Biochemist: The target is the copper chaperone PCu(A)C from Alphaproteobacteria, possibly just one domain of it, and the binder is an 82-residue minibinder.

Target: MFRRLSLAIFMLTAGLASASCGSPSGELLVENAWARETPEGAPNGAIYLTIRNNTGSDDQLISAASSLARHVGLHTSGEEDGMMRMRPIDSVAIASGSTAQLKPAGDHIMLMGLEKRLEAGTRIPLTLQFEIAGEKTIDVRVIGMTDSPD

Starting design: DPREALREALFDFYYTFIYALPDSRFSERIRKKVYALAYGASTSDLAEQMLEVLDELLEEDDEPRAAIQWYRKFILAYIRQQ

Predicted starting complex, target first:
């Protein structure tokens, strides 16, 4: 009888430590937003980031905006006919309880018609529109050609 | 893994720069070389081969000089890290 009580006490202690580290917060989080520097006169920039959906609902990133570019679009990349292809997409889906990564060779945010080069060591604001979570404004770190995004 | 970091940088390079190049024999060759390096992981000298193509194009056609020089700096940085 007492061995079952000892297991219950041990489970409560372990459960608190484990659960608090991994429990969903109930919000959608945008993390580790970065872009690589561009040369002078570059027409485009690419932004990468991670979206963690800790909400109870599926969501979608449907648009983005920045004053640094004439247009901001969502894009994906893949292989077609032995060549890398990039194409616009309408949204990035983030299922409830999941994480979406926008990264090189995958989904990404394109700044098209840059007004100024992206300069290493600066931060640029980016406004994201989610279907359910609504508007979020984040800062994007511009990193150098030899820097790691991590 | 340095090879993974190079491949990631080449995809970013493609999106920010190469994607926007006008269609031409020059941009076609660059797209093919970037694809082979990014997907094939073929040889360690592919970056040097791209540098040689860029240098030949600089001699033959000066028009996209700034773009070629920017690309060369990236390739030289990769070679130096090996």
């Amino acid at each position: 009888m007492f061995r079952r009580l000892s297991l219950a006490i041990f489970m409560l202690t372990a459960g608190l430590a484990s659960a608090s580290c991994g429990s969903p917060s109930g919000e959608l989080l945008v993390e580790n937003a970065w872009a690589r520097e561009t040369p002078e006169g570059a027409p485009n920039g690419a932004i990468y980031l991670t979206i963690r959906n800790n909400t109870g609902s599926d969501d979608q990133l449907i648009s983005a905006a920045s004053s640094l570019a004439r247009h901001v679009g969502l894009h994906t990349s893949g292989e077609e006919d032995g060549m890398m292809r990039m194409r616009p997409i309408d949204s990035v889906a983030i299922a409830s309880g999941s994480t979406a990564q926008l990264k090189p060779a995958g989904d990404h945010i394109m700044l098209m018609g840059l007004e100024k080069r992206l300069e290493a060591g600066t931060r640029i604001p980016l406004t994201l529109q989610f279907e359910i979570a609504g508007e979020k404004t984040i800062d994007v770190r511009v990193i150098g050609m030899t820097d790691s995004p991590d | 893994d340095p090879r993974e970091a190079l491949r990631e940088a080449l995809f970013d390079f493609y999106y920010t720069f190469i994607y926007a190049l006008p269609d031409s024999r020059f941009s076609e060759r660059i797209r093919k070389k970037v694809y082979a390096l990014a997907y094939g992981a073929s040889t360690s000298d592919l970056a040097e081969q791209m540098l040689e193509v860029l240098d030949e194009l600089l001699e033959e056609d000066d028009e996209p000089r700034a773009a070629i020089q920017w690309y060369r700096k990236f390739i030289l940085a990769y070679i130096r890290q090996q």

How does it sit?

Structural biologist: The structures and binding changes here are all computed, not observed. The binder's first helix lies across the target's strands, with its Tyr15 against the target's Ala46, Tyr48, Met86, His108 and Met110. The second helix meets the target around Met83, and the fourth reaches its Pro39 and Met145.

Biochemist: The first round edits the binder's tyrosine 15 to aspartate, tyrosine 35 to alanine and leucine 58 to isoleucine. Tyr15 fills that patch, Tyr35 contacts the target's Glu79, Gly82 and Met83, and Leu58 has no steady partner. Is binding impaired?

Structural biologist: No, it's predicted to be preserved. Asp15 hydrogen-bonds to the target's Tyr48 and Ser77 but loses the methionine packing, while Ala35 meets its Met83 and Met84. Opposing effects could be cancelling. The parent sequence, meaning the best so far, stays unchanged.

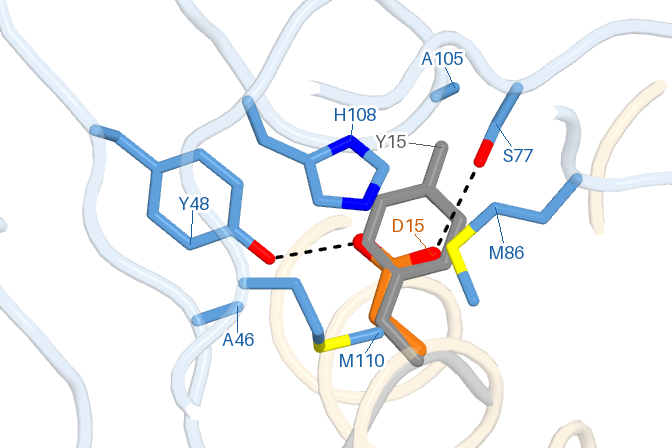
Tyrosine 15 to aspartate near the target's Tyr48, Ser77 and His108, with the old side chain gray, the new one orange and target residues blue. The close-ups each come from a single predicted structure, whose polar contacts are dashed; a bond that most other predictions lack is treated as absent in the text.

Biochemist: Suppose we had phenylalanine 11 to tyrosine, tyrosine 15 to phenylalanine and threonine 16 to aspartate. Phe11 rests on the target's Met84, Pro104 and Ala105, Tyr15 hydrogen-bonds to its Ser77, and Thr16 grazes its Asn44. Would this become a poorer binder?

Structural biologist: Yes, a poorer one in the prediction. The model can't place it confidently, so there are no new contacts to interpret.

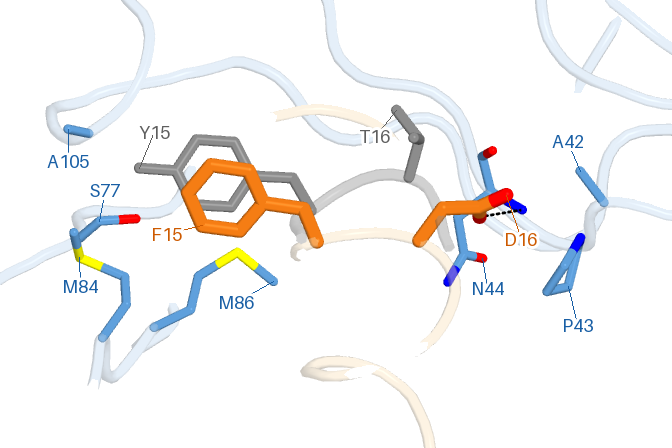
Tyrosine 15 to phenylalanine and threonine 16 to aspartate, with the target's Asn44, Ser77 and Met86.

Biochemist: Would it bind better or worse after tyrosine 35 to alanine alone, giving up a hydrogen bond to the target's Glu79?

Structural biologist: Far better, by prediction, and this becomes the parent sequence. Ala35 nestles against the target's Met83 and Met84, and the binder's Tyr39 now reaches the target's Gly78 and Glu79. Removing bulk probably lets the second helix settle. It also suggests that Asp15 or Ile58 cancelled this gain earlier.

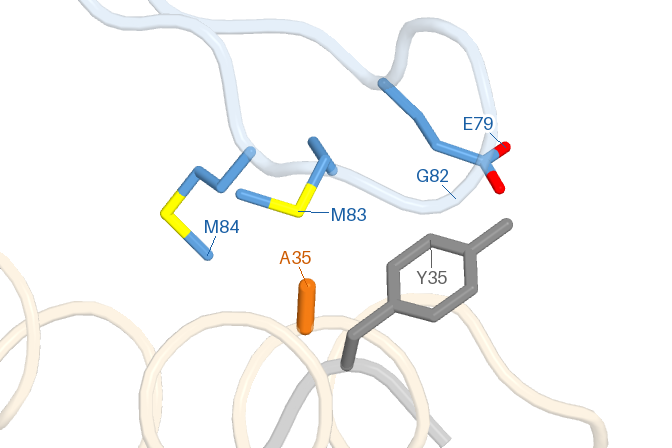
Tyrosine 35 to alanine, with the target's Glu79, Met83 and Met84.

Biochemist: The binder's Ala67 touches the target's Pro39. Is binding impaired by alanine 67 to glutamine?

Structural biologist: Yes, severely, the model says. Gln67 keeps that contact and adds a hydrogen bond to the backbone of the target's Glu40. The contacts don't explain the loss, though a longer side chain may crowd this loop.

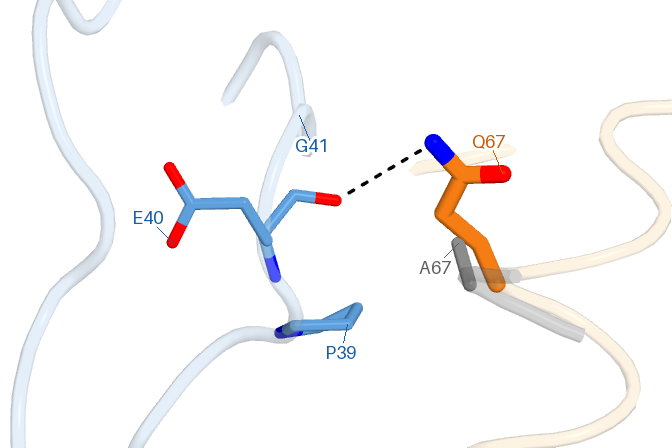
Alanine 67 to glutamine beside the target's Pro39 and Glu40.

Biochemist: Suppose we had proline 64 to alanine and tryptophan 70 to phenylalanine. Pro64 sits in a binder loop without steady target contact, and Trp70 covers the target's Glu37, Thr38, Pro39 and Met145. A poorer binder?

Structural biologist: Yes, a much poorer one is expected. Phe70 keeps those partners, but the binder's Phe11, Tyr14 and Ala35 lose the target's Met84. Perhaps removing the rigid proline shifts the helices, though neither edit is isolated.

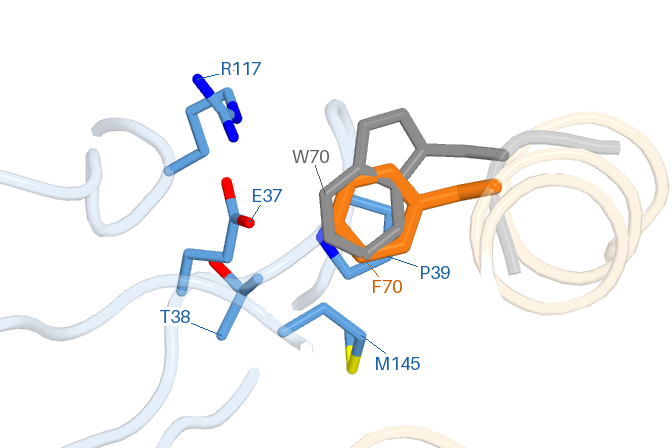
Tryptophan 70 to phenylalanine, with the target's Glu37, Thr38, Pro39 and Met145.

Biochemist: Next come glutamate 8 to serine, phenylalanine 11 to tryptophan and tyrosine 19 to tryptophan. Glu8 and Phe11 both touch the target's Pro104, and Tyr19 its Met86 and Met110. Better or worse?

Structural biologist: Neither, it should be similar, so the parent sequence stands. Ser8 hydrogen-bonds to the target's Arg36, and both tryptophans keep the old partners. These patches seem to accept larger rings without any net benefit.

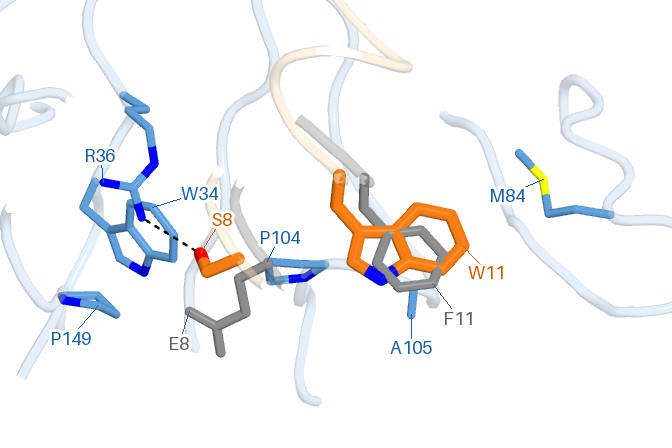
Phenylalanine 11 to tryptophan and glutamate 8 to serine, with the target's Arg36, Met84 and Pro104.

Biochemist: Asp12 lies against the target's Arg36 and hydrogen-bonds to its Tyr48, while Arg25 has no steady partner. Is binding impaired by aspartate 12 to serine with arginine 25 to lysine?

Structural biologist: Yes, it's predicted to be impaired. Neither new residue holds a target contact. Serine is shorter and uncharged, so losing the carboxylate beside the target's Arg36 and Tyr48 is the likelier cause.

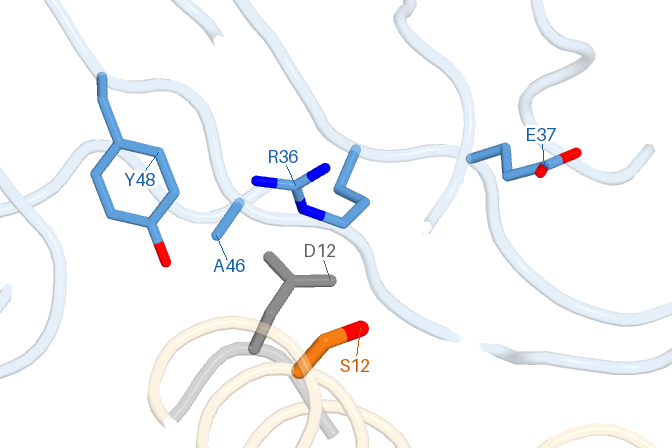
Aspartate 12 to serine near the target's Arg36 and Tyr48.

Biochemist: Suppose we had alanine 9 to isoleucine, threonine 16 to valine and lysine 32 to arginine. Ala9 has no steady partner, Thr16 meets the target's Thr38, Asn44 and Gly45, and Lys32 its Met83. Would it become a poorer binder?

Structural biologist: No, a better one by prediction, and all three edits join the parent sequence. Ile9 reaches the target's Arg36 and Met145, Val16 keeps its Thr38 and Asn44, and Arg32 stays on its Met83. Extra nonpolar packing plausibly helps, but the credit belongs to the set.

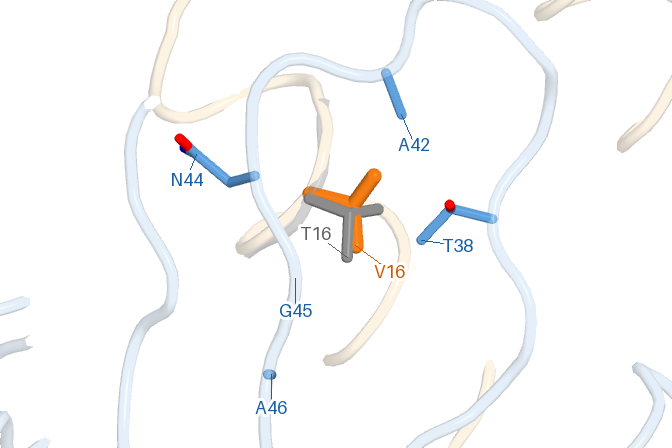
Threonine 16 to valine, with the target's Thr38, Asn44 and Gly45.

Biochemist: Now tyrosine 39 to aspartate, alanine 67 to tyrosine and phenylalanine 74 to leucine. Tyr39 hydrogen-bonds to the backbone of the target's Gly78 and leans on its Glu79 and Met84. Ala67 touches the target's Pro39, and Phe74 its Met145. Better or worse?

Structural biologist: Far worse, apparently, in the model. Asp39 loses the ring's contacts and puts negative charge beside the target's Glu79, which should repel it. Tyr67 and Leu74 keep their partners, although bulk at 67 may contribute.

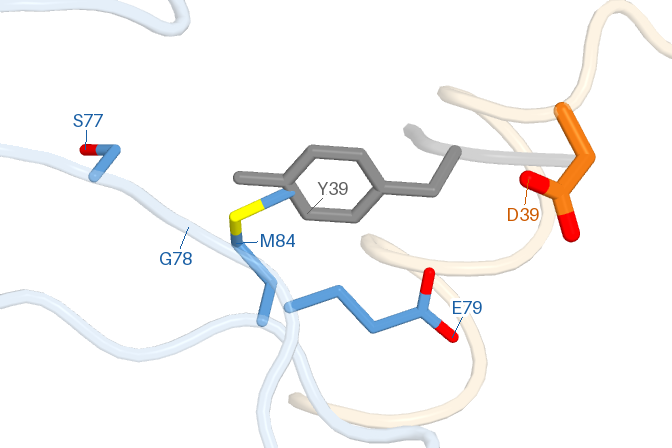
Tyrosine 39 to aspartate near the target's Gly78, Glu79 and Met84.

Biochemist: Arg32 rests on the target's Met83, and Val34 only brushes its Met84. Is binding impaired by arginine 32 to asparagine with valine 34 to glutamine?

Structural biologist: Yes, the predicted loss is large. Gln34 gains a hydrogen bond to the backbone of the target's Met84, but the binder's Tyr14 and Ala35 lose that methionine, and Asn32 hardly reaches the target's Met83. The new bond probably can't repay the lost packing.

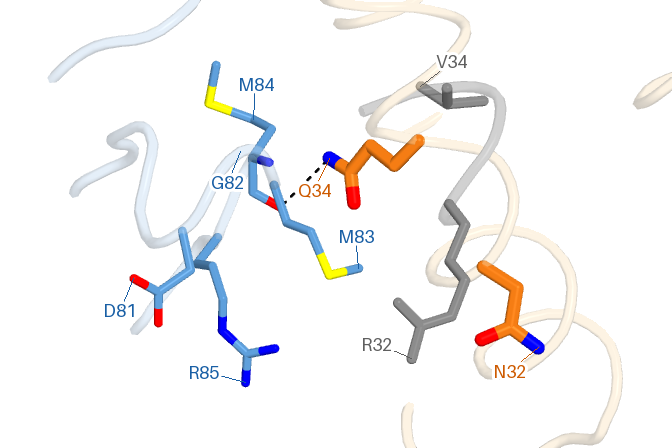
Arginine 32 to asparagine and valine 34 to glutamine, beside the target's Met83 and Met84.

Biochemist: Suppose tyrosine 19 to leucine were present, where the ring now lies on the target's Met86. A poorer binder?

Structural biologist: Yes, a poorer one, as modelled. Leu19 still touches that methionine, so the contacts leave the loss unexplained.

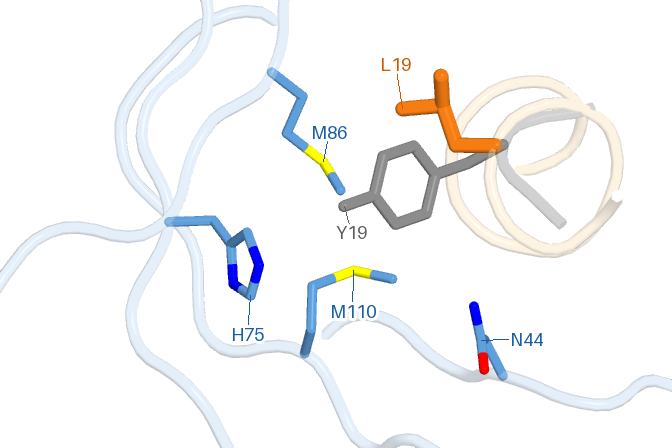
Tyrosine 19 to leucine, with the target's Met86 and Met110.

Biochemist: And after tyrosine 15 to leucine? Besides filling its patch, Tyr15 hydrogen-bonds to the target's Ser77 and Ala105 backbone. Better or worse?

Structural biologist: Worse, according to the prediction. Leu15 keeps the target's Met86, His108 and Met110 but loses its Ala46 and Tyr48, along with the hydrogen bonds. The site seems to want both a broad ring and a polar tip.

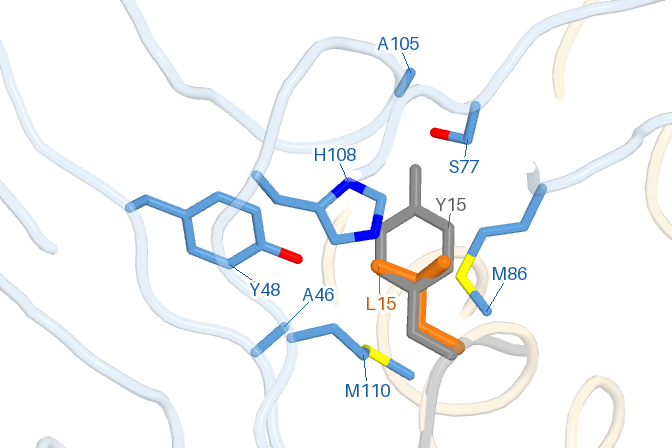
Tyrosine 15 to leucine among the target's Tyr48, Ser77, Met86, His108 and Met110.

Biochemist: Asp12 hydrogen-bonds to the target's Tyr48, and Tyr39 to its Gly78 backbone. Is binding impaired by aspartate 12 to valine with tyrosine 39 to histidine?

Structural biologist: Yes, heavily, in the computed result. Val12 touches the target's Arg36 but cannot bond to its Tyr48. His39 hydrogen-bonds to the target's Glu79 but gives up its Gly78 and Met84. Either loss could matter.

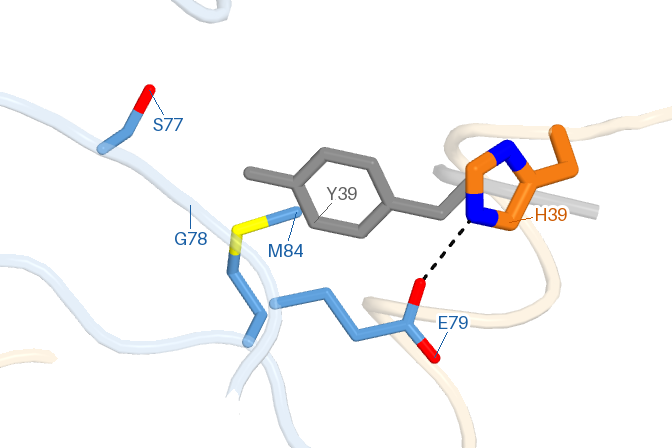
Tyrosine 39 to histidine, with the target's Gly78, Glu79 and Met84.

Biochemist: Suppose we had valine 16 to threonine, tyrosine 39 to lysine and tryptophan 70 to phenylalanine. Val16 touches the target's Thr38 and Asn44, Tyr39 its Gly78, Glu79 and Met84, and Trp70 its Glu37, Pro39 and Met145. A poorer binder?

Structural biologist: Yes, a poorer one is predicted. Thr16 stays by the target's Asn44, and Phe70 keeps its partners. Lys39 forms a salt bridge with the target's Glu79 but loses its Gly78 and Met84, so opposite charge may be no substitute for the ring's fit.

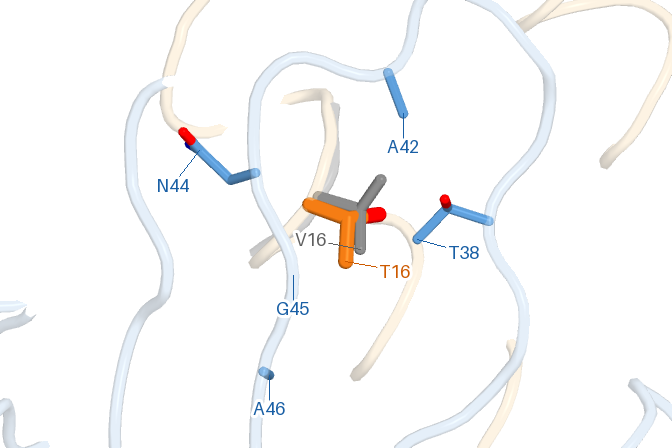
Valine 16 to threonine, with the target's Thr38, Asn44 and Gly45.

Biochemist: Glu8 now has a salt bridge to the target's Arg36 and touches its Pro104, while Arg31 grazes its Met83. Better or worse after glutamate 8 to tryptophan with arginine 31 to tyrosine?

Structural biologist: Much worse, the model predicts. Trp8 trades the salt bridge for the target's Pro149, and Tyr31 reaches the target's Arg85 and Met84 backbone. The binder's Phe11 and Tyr14 lose that methionine. Since Ser8 was tolerated in its combination, I suspect displacement by the rings more than lost charge.

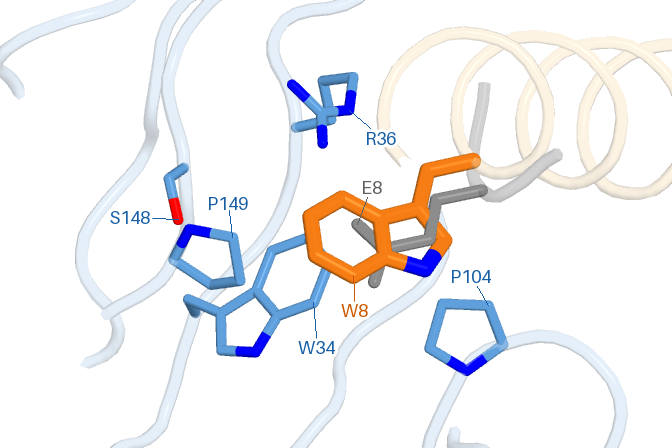
Glutamate 8 to tryptophan, with the target's Arg36, Pro104 and Pro149.

Biochemist: Is binding impaired by valine 16 to threonine with tyrosine 19 to proline? Val16 sits on the target's Thr38 and Asn44, and Tyr19 on its Met86.

Structural biologist: No, it's expected to be preserved, and the parent sequence stays. Thr16 makes only glancing contact, while Pro19 touches the target's Met86, as the binder's Tyr14 now does too. That may compensate, and position 19 apparently needn't be aromatic.

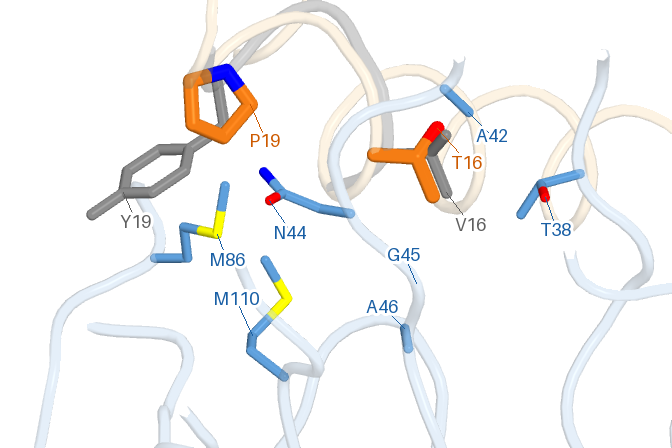
Valine 16 to threonine and tyrosine 19 to proline, with the target's Thr38, Asn44 and Met86.

Biochemist: Suppose we had tryptophan 70 to phenylalanine with phenylalanine 74 to tyrosine. Both old rings touch the target's Met145, and Trp70 also its Glu37 and Pro39. A poorer binder?

Structural biologist: No, a better one is predicted, and both edits enter the parent sequence. Phe70 adds the target's Thr38, and Tyr74 adds its Thr146. Phe70 also appeared in two losing combinations, so the gain may come from Tyr74 or from the rings fitting together.

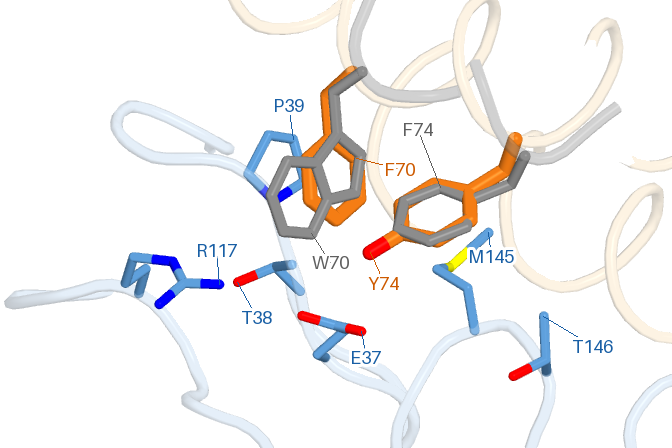
Tryptophan 70 to phenylalanine and phenylalanine 74 to tyrosine, with the target's Thr38, Pro39, Met145 and Thr146.

Biochemist: Take alanine 5 to leucine, alanine 67 to glutamine and alanine 77 to lysine. Of these, only Ala67 has a steady partner, the target's Pro39. Better or worse?

Structural biologist: Worse, as computed. Leu5 reaches the target's Thr146, Gln67 hydrogen-bonds to its Gly41 backbone, and Lys77 makes no lasting contact. Gln67 is the main suspect, having lost on its own.

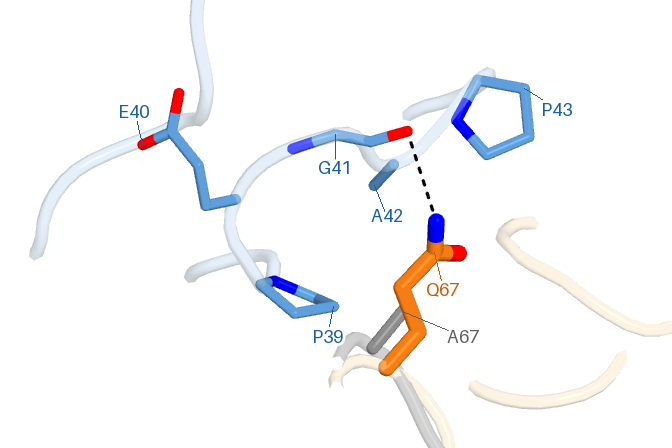
Alanine 67 to glutamine beside the target's Pro39 and Gly41.

Biochemist: So which design comes out best?

Structural biologist: The one carrying Ile9, Val16, Arg32, Ala35, Phe70 and Tyr74. It is predicted to bind far better than the start, with a confidently modelled interface.

Final design: DPREALREILFDFYYVFIYALPDSRFSERIRRKVAALAYGASTSDLAEQMLEVLDELLEEDDEPRAAIQFYRKYILAYIRQQ

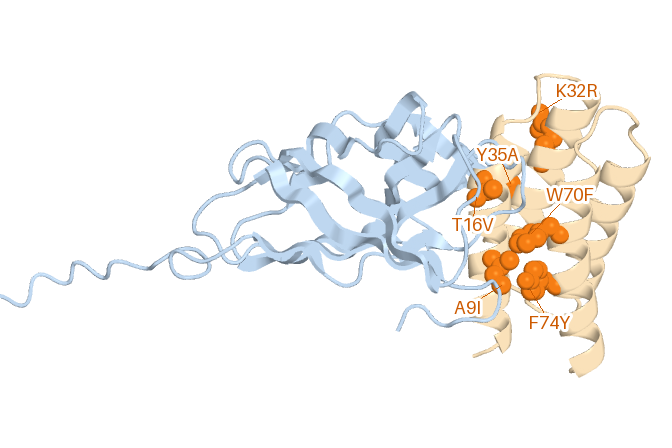
The final complex, with the target pale blue, the binder pale orange and side chains that differ from the start as orange spheres.

Biochemist: What does this target want from a binder?

Structural biologist: On the binder's first helix, the predictions favor tyrosine at 15, packing and hydrogen-bonding against the target's strands, an aromatic at 11, and aspartate at 12 facing the target's Tyr48. On the second, they favor alanine at 35 against the target's Met83 and Met84, with tyrosine at 39 reaching its Gly78. On the fourth, they favor alanine at 67. Ile9, Val16 and Arg32 are supported only as a set, as are Phe70 and Tyr74 over the target's Met145.

They disfavor bulk at binder positions 35 and 67, leucine at 15 or 19, and probably negative charge near the target's Glu79. New hydrogen bonds or salt bridges repeatedly fail to pay when packing on the target's Met84 is lost.